# Reading substitutions in a minibinder for a Peptoniphilus DUF4364 protein

Our target is a DUF4364 domain-containing protein from Peptoniphilus, possibly just one domain of it: METLNISELAQNKLILLFIIKGADNLFTEEELTSFILEREILNFFLFKQYISELLESNFIIFDSKNNYHITEDGKNALELFIENIPVEIKDKIIPSIMLFKRNKTSEKSVLSSYYKDEFERFFVNLTLKESENDILNLTLEVPNEDYAKSICENFKNNPDDFYLNIINYFD

Our starting design is a minibinder of 85 residues: NFTLEEAISIFVRLQFGFPPDGGPDKDSKLYKAIVKKAHDAIKDKVDDDDEEEMAKAVPEYFNENIDKLDDDFKEFVEKLAKKLK

This is the structural model for those sequences.
Amino acid sequence: METLNISELAQNKLILLFIIKGADNLFTEEELTSFILEREILNFFLFKQYISELLESNFIIFDSKNNYHITEDGKNALELFIENIPVEIKDKIIPSIMLFKRNKTSEKSVLSSYYKDEFERFFVNLTLKESENDILNLTLEVPNEDYAKSICENFKNNPDDFYLNIINYFD
Amino acid sequence: NFTLEEAISIFVRLQFGFPPDGGPDKDSKLYKAIVKKAHDAIKDKVDDDDEEEMAKAVPEYFNENIDKLDDDFKEFVEKLAKKLK
């Protein structure tokens, strides 16, 4: 019989502490729920159970802004056991945390357009800016105008997912 | 820095969701036995003068001994739950 159940339970709670601390305590309940579920880190039932237990144990609290906040006990647990979180899991999650913090604290603009060149080729131009800095600037040839429209619409509606998929694809 | 007993206390609280002033009776024979078993097993793998390394070995110890600890932890948790009420 495998004996990893105790290790997996504590590991998943440590991952939640890692995410909450890494985002500088900026997650509301709704934002953390979305962050966890969209990335399939935990299913909804397990997420609710583990957050409830972390609150009961005072490893996290709600602060006055209705954000999850890691406590000193939570920081101590994370500091002591952070090496028990697999490095590949931390590396997959860190870009998402960084992007969440940027979106939470910065003005962002999402620009998408397409054009046809003199050789009847279609190109999309996708730009994601944070304040005045380009985070993503992508030009891509596409097969036809319908593809160009679809890509521009998808990017406009889901720019953060688009950016993260590109980063994760090339890691 | 954390002593081995502090690390075990934090790990058990994390694992089972105990409130800060709940959790194990540190004077109980069962808790002391769990701490002593962990200490003896971990000191064979790391320098027991290095409290930080001893504390960091706690999750691996519990993972390697989960079958034995699962039964002991069930009895342990049940006794703690009764005392918390």

Let's begin with the site. The target presents a largely hydrophobic patch around A10, L14, F59, A77, L80 and F81, bordered by polar residues such as K13, S57, D73 and N84. The binder meets it with helix 1, the neighbouring loops and part of helix 3.

All the structures and binding effects here come from a prediction model, and none from a laboratory experiment. We compare each variant with the baseline, meaning the best design so far, and every substitution is in the binder.

## L84S

The L84S variant is predicted to leave the binder better able to bind the target. This helix 3 position makes no steady target contact as either leucine or serine. Elsewhere, binder N63 gains a hydrogen bond to the backbone of target L9, while binder P20 leaves target S57. Any benefit is presumably indirect. We carry L84S forward as our baseline.

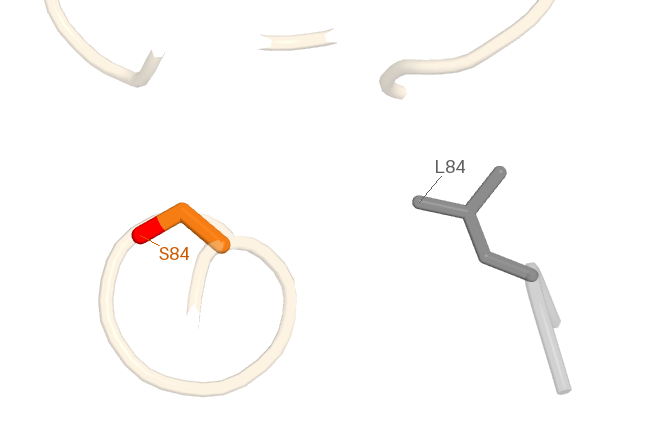
L84S, with the old binder laid onto the new pose, the old side chain gray and the new one orange; target residues would be blue, but none is close enough to draw. Only one of the repeated predictions is pictured each time, with dashes for its possible hydrogen bonds; the text counts only contacts that most of the models share.

## A7I/N63D

Modelled with the target, A7I/N63D seems to bind about as well as the baseline. In helix 1, isoleucine rests against target L80 and F81, which alanine only grazes. In helix 3, aspartate trades asparagine's hydrogen bond with target L9 for bonds to target S7. The effects may be small or may cancel, and we keep neither substitution.

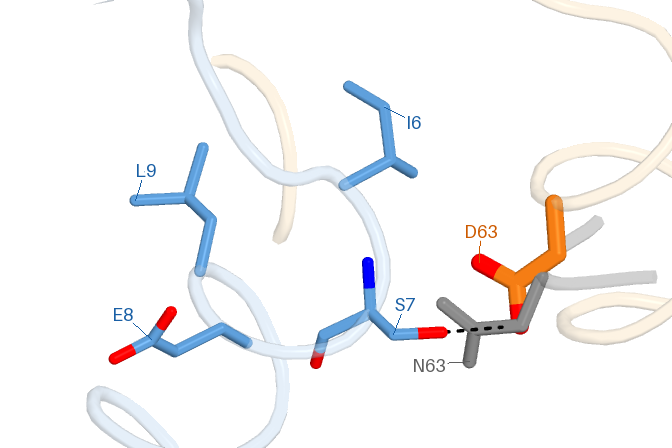
N63D beside target I6, S7, E8 and L9.

## F11I/V58Y

F11I/V58Y yields a binder predicted to grip the target far less firmly. In the baseline, binder F11 in helix 1 lies against target L9, A10 and F81, and binder V58 in helix 3 just reaches that same F81. The model cannot place the variant reliably, so we have no new contacts to read. Losing the aromatic ring could leave a gap, or the tyrosine could crowd the patch.

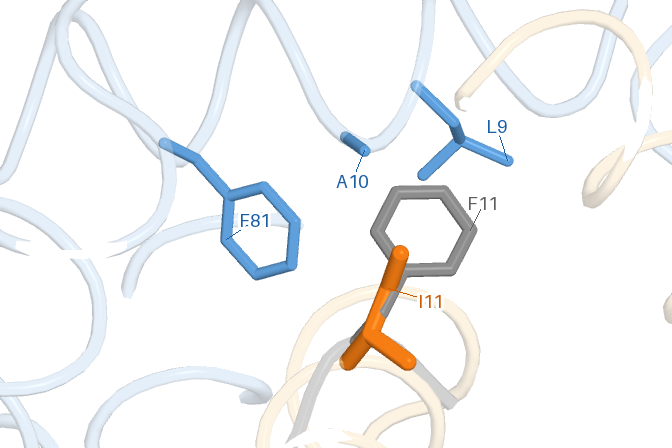
F11I with target L9, A10 and F81.

## L14E/F62I

We can label L14E/F62I as strongly affinity-reducing in the prediction. The binder's L14, in helix 1, nestles among the target's A10, K13, L14 and F59, whereas binder F62 in helix 3 only brushes target L9. Again, no trustworthy pose emerges. Burying a carboxylate in greasy surroundings is probably costly, although F62I may contribute too.

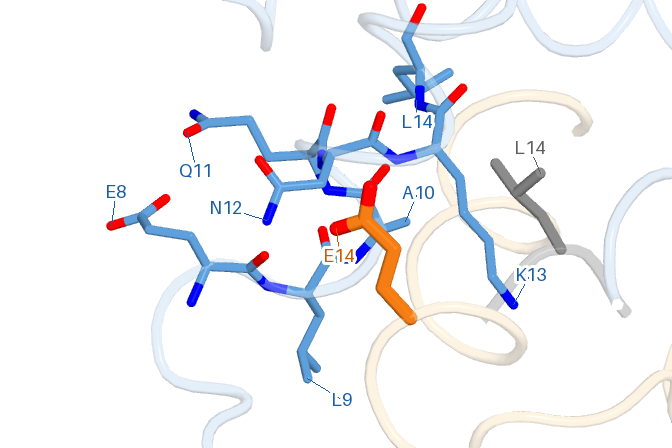
L14E, with the variant laid onto the earlier design's pose, beside target residues including A10, K13 and L14.

## N63D/I66K

The N63D/I66K variant is expected to be less able to bind. Aspartate again moves its hydrogen bonding from target L9 to target S7. Further along helix 3, isoleucine sits against target I6, but lysine hardly reaches it. Since N63D also appears in a neutral pair, we might suspect the lost hydrophobic contact, though nothing isolates it.

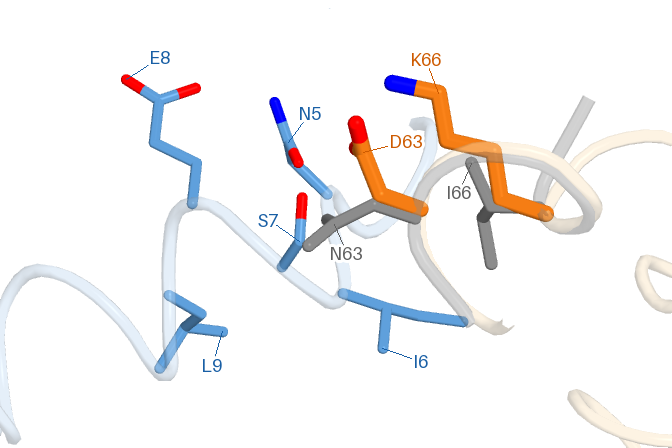
N63D and I66K near target N5, I6, S7, E8 and L9.

## R13W

In the modelled complex, R13W appears to be a weaker binder. This helix 1 arginine lies against target F59, hydrogen bonds to the backbone of target S57 and forms a salt bridge with target D73. Tryptophan keeps the packing and the hydrogen bond, but has no charge to offer, and the pose shifts. With only one substitution here, we can infer that the salt bridge probably matters.

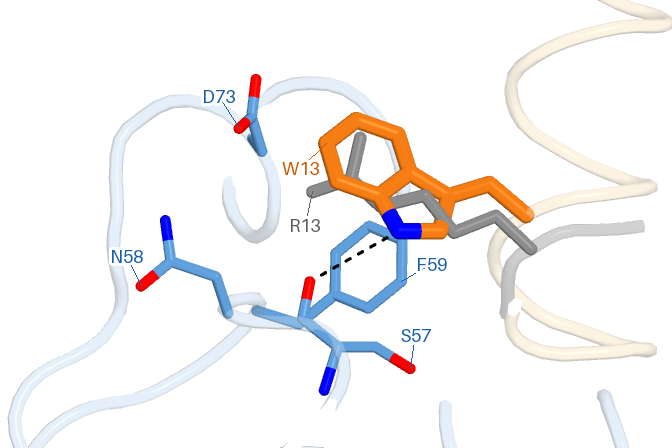
R13W among target S57, N58, F59 and D73.

## M54Q/P59V

M54Q/P59V gives a much looser predicted grip than the baseline. Both positions are in helix 3, and position 54 has no steady target contact before or after. Binder P59 rests on target F81 and N84, while valine meets target L80 instead. The pose shifts, and binder F11 comes away from target L9 and A10. Proline may help seat this helix, but we cannot exclude an indirect effect of M54Q.

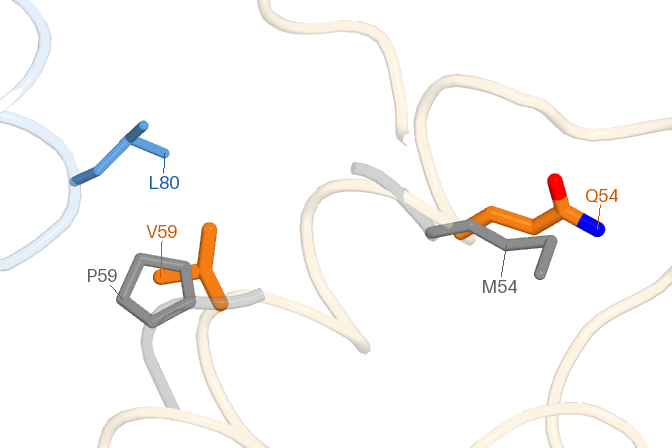
P59V and M54Q, with the old binder laid onto the new pose and target L80 drawn.

## L14F/P59W

The computed verdict on L14F/P59W is reduced affinity. Phenylalanine keeps leucine's contacts and reaches on to target L17, L54 and A77. Tryptophan keeps proline's and adds target S7, A10, Q11 and L14. Meanwhile, binder Q15 and N63 lose their hydrogen bonds with target K13 and L9, respectively. Notice that broader contact need not mean a better fit: the large rings may displace their neighbours.

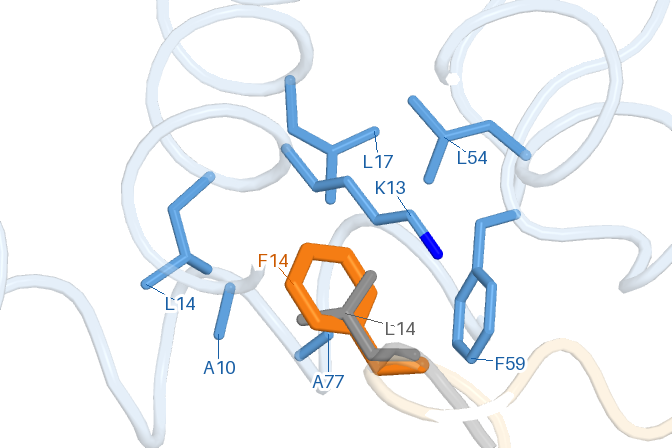
L14F among target A10, K13, L14, L17, L54, F59 and A77.

## K56R/A81V

The model suggests that K56R/A81V leaves the binder better able to bind. Both sit in helix 3. The lysine only skims target L80, E83 and N84, and neither the arginine nor either residue at position 81 contacts the target steadily.

Elsewhere, binder A7 settles onto target L80, and the backbone of binder R13 gains a hydrogen bond to target S57. Yet binder E51 approaches the like-charged target E79, and some helix 1 contacts with target L9, A10 and K13 disappear. The contacts offer no clear explanation. Both substitutions join L84S in the new baseline.

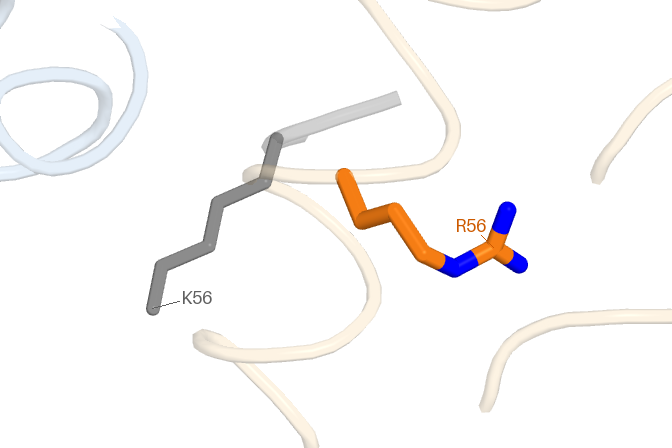
K56R, with the old binder laid onto the new pose and no target residue near enough to draw.

## P20A/N63D

P20A/N63D, modelled on the target, looks like a weaker binder. The proline, in the loop after helix 1, leans on target S57 and N58, which alanine scarcely reaches. In this baseline, binder N63 hydrogen bonds to target N5 and the backbone of target S7, and aspartate loses those bonds. Either loosened edge of the interface could be responsible.

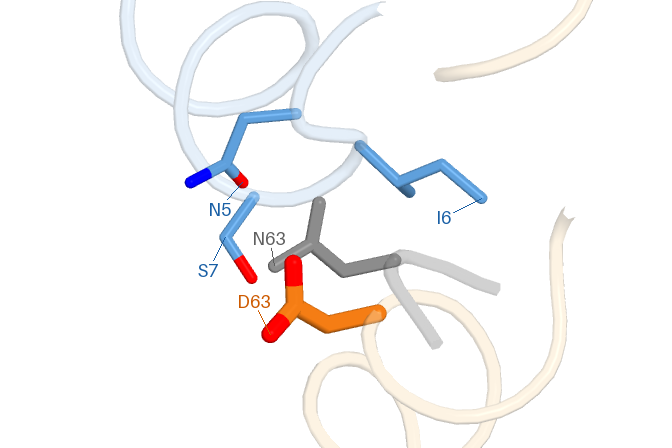
N63D next to target N5, I6 and S7.

## R13Y

R13Y produces a binder expected to hold the target far less firmly. Tyrosine still touches target F59, but the salt bridge to target D73 and the hydrogen bonds with target S57 are gone. Tryptophan retains a bond to that serine and suffers less, which suggests that both the charge and the hydrogen bonding count.

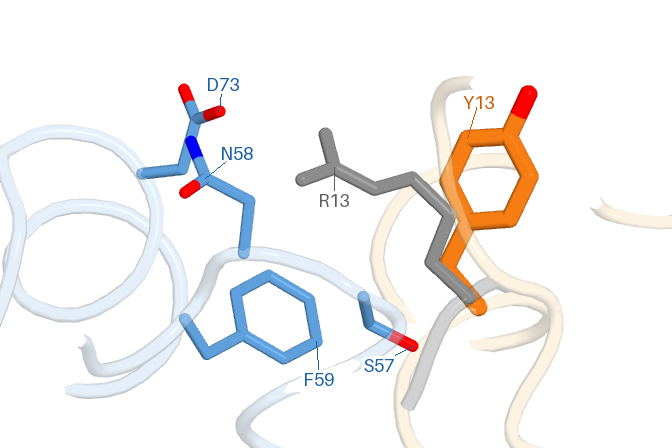
R13Y with target S57, N58, F59 and D73.

## P59V/N63D

P59V/N63D goes down as affinity-reducing in the model. Valine stays against target F81 and N84 but lacks proline's contact with target I6. Aspartate bonds to target S7 while giving up asparagine's hold on target N5 and I6. Helix 3 thus seems less well attached to the target's N-terminal loop, though we cannot divide the blame.

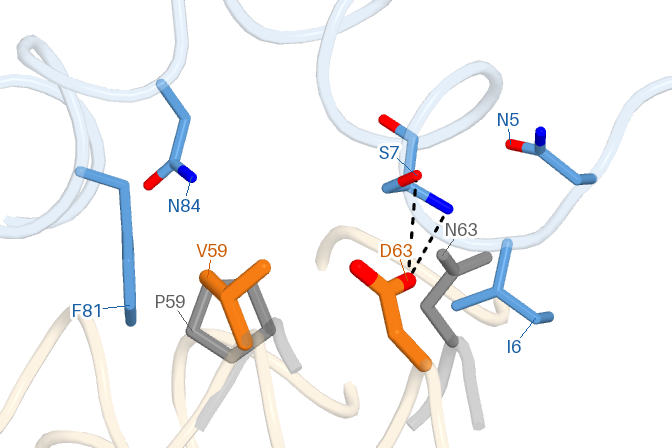
N63D and P59V with target N5, I6, S7, F81 and N84.

## E60M

The E60M variant is predicted to be much less able to bind. This helix 3 glutamate lies against target N5 and hydrogen bonds to it through both side chain and backbone. Methionine makes no steady target contact, and over in helix 1, binder I10 loses target F59. The polar link to target N5 may therefore help position the whole binder.

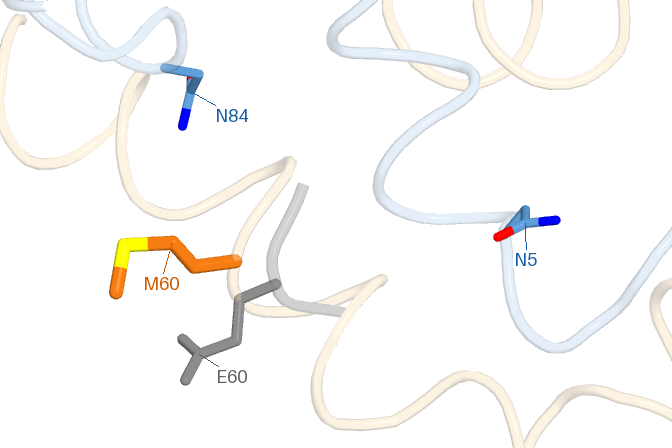
E60M with target N5 and N84.

## A7S/F18E

In its computed complex, A7S/F18E is seemingly a far weaker binder. Serine still touches target L80, though a hydroxyl is a poorer match for leucine. In the loop, glutamate lies against target S57, but the backbone hydrogen bonds to that serine from binder positions 13, 17 and 18 all vanish. A side chain may be shaping the backbone here, although A7S could also play a part.

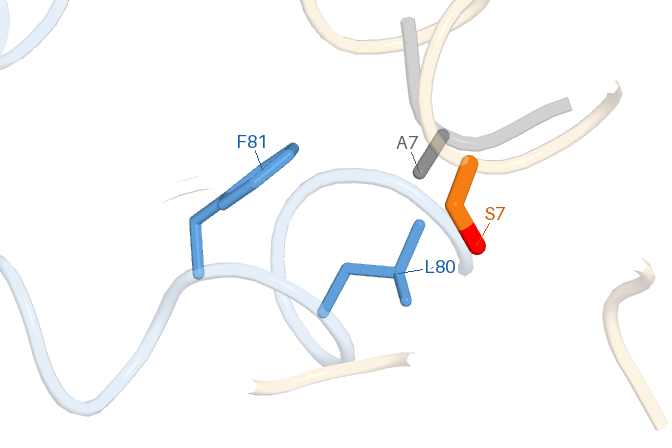
A7S beside target L80 and F81.

## F2A/F18P

Compared with the baseline, F2A/F18P has a less firm predicted grip. Near the binder's N-terminus, phenylalanine covers target N76 and L80, while alanine reaches only the leucine. Proline at position 18, which has no backbone NH to donate, touches target E56 and makes no hydrogen bond to target S57. Binder G17 loses its bond to that serine too. Both losses could matter.

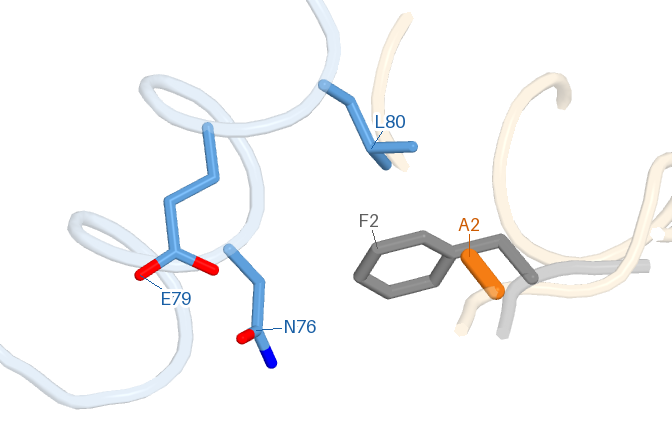
F2A near target N76, E79 and L80.

## F2M/R13D

For F2M/R13D, the prediction reads as strongly affinity-reducing. Methionine loses phenylalanine's contact with target N76 and only just reaches target L80. Aspartate keeps contact with target F59 alone, and the pose shifts. Putting a negative charge where arginine paired with target D73 is a plausible cause, consistent with the other position 13 variants, but F2M may add to it.

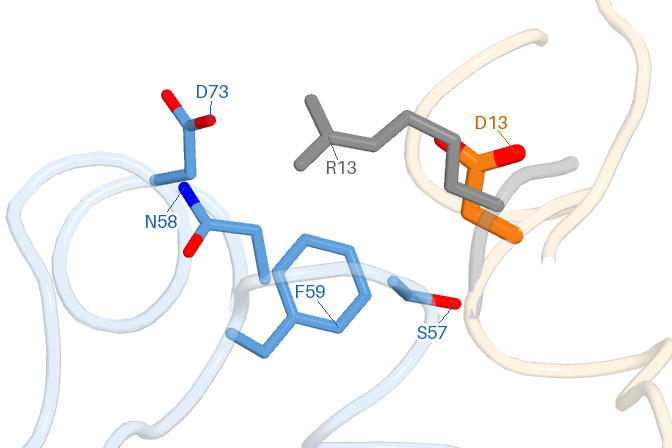
R13D among target S57, N58, F59 and D73.

## The resulting design

The best design overall is K56R/A81V/L84S, which is predicted to bind far better than the start and has a confidently modelled interface.

Here is its sequence: NFTLEEAISIFVRLQFGFPPDGGPDKDSKLYKAIVKKAHDAIKDKVDDDDEEEMARAVPEYFNENIDKLDDDFKEFVEKLVKKSK

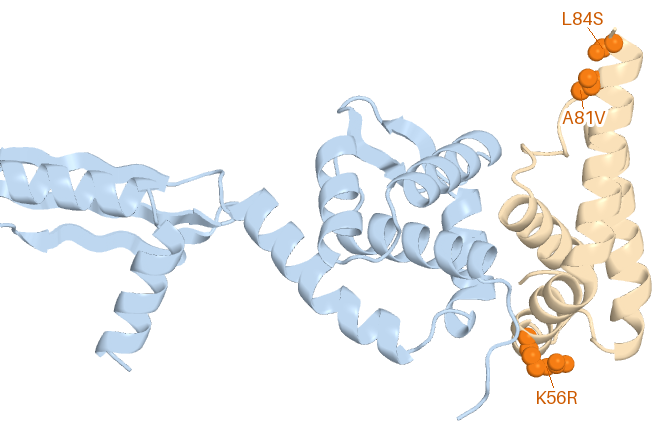
The whole final complex, with the target pale blue, the binder pale orange and the side chains that differ from the start as orange spheres.

## What this target wants

The predictions favor arginine at binder position 13, pairing with target D73 and hydrogen bonding to target S57. They also favor glutamate at binder position 60, bonded to target N5. Single substitutions support both choices.

The remaining evidence is less direct, coming from contacts and paired substitutions. The hydrophobic patch appears suited to binder F2 and a nonpolar residue at position 7 over target L80, binder I10 and L14 against target F59, and binder F11 and P59 against target F81. At the edges, the models favor keeping the binder's G17, F18 and P20 around target S57, and its N63 beside target N5 through S7.

They argue against aromatic or acidic replacements for binder R13, against disturbing the loop's backbone bonds, and tentatively against charge at binder position 14 or extra bulk at positions 14 and 59 together. Finally, none of the retained substitutions contacts the target steadily. The predictions favor preserving these anchors while exploring the helix 3 positions that lie outside the interface.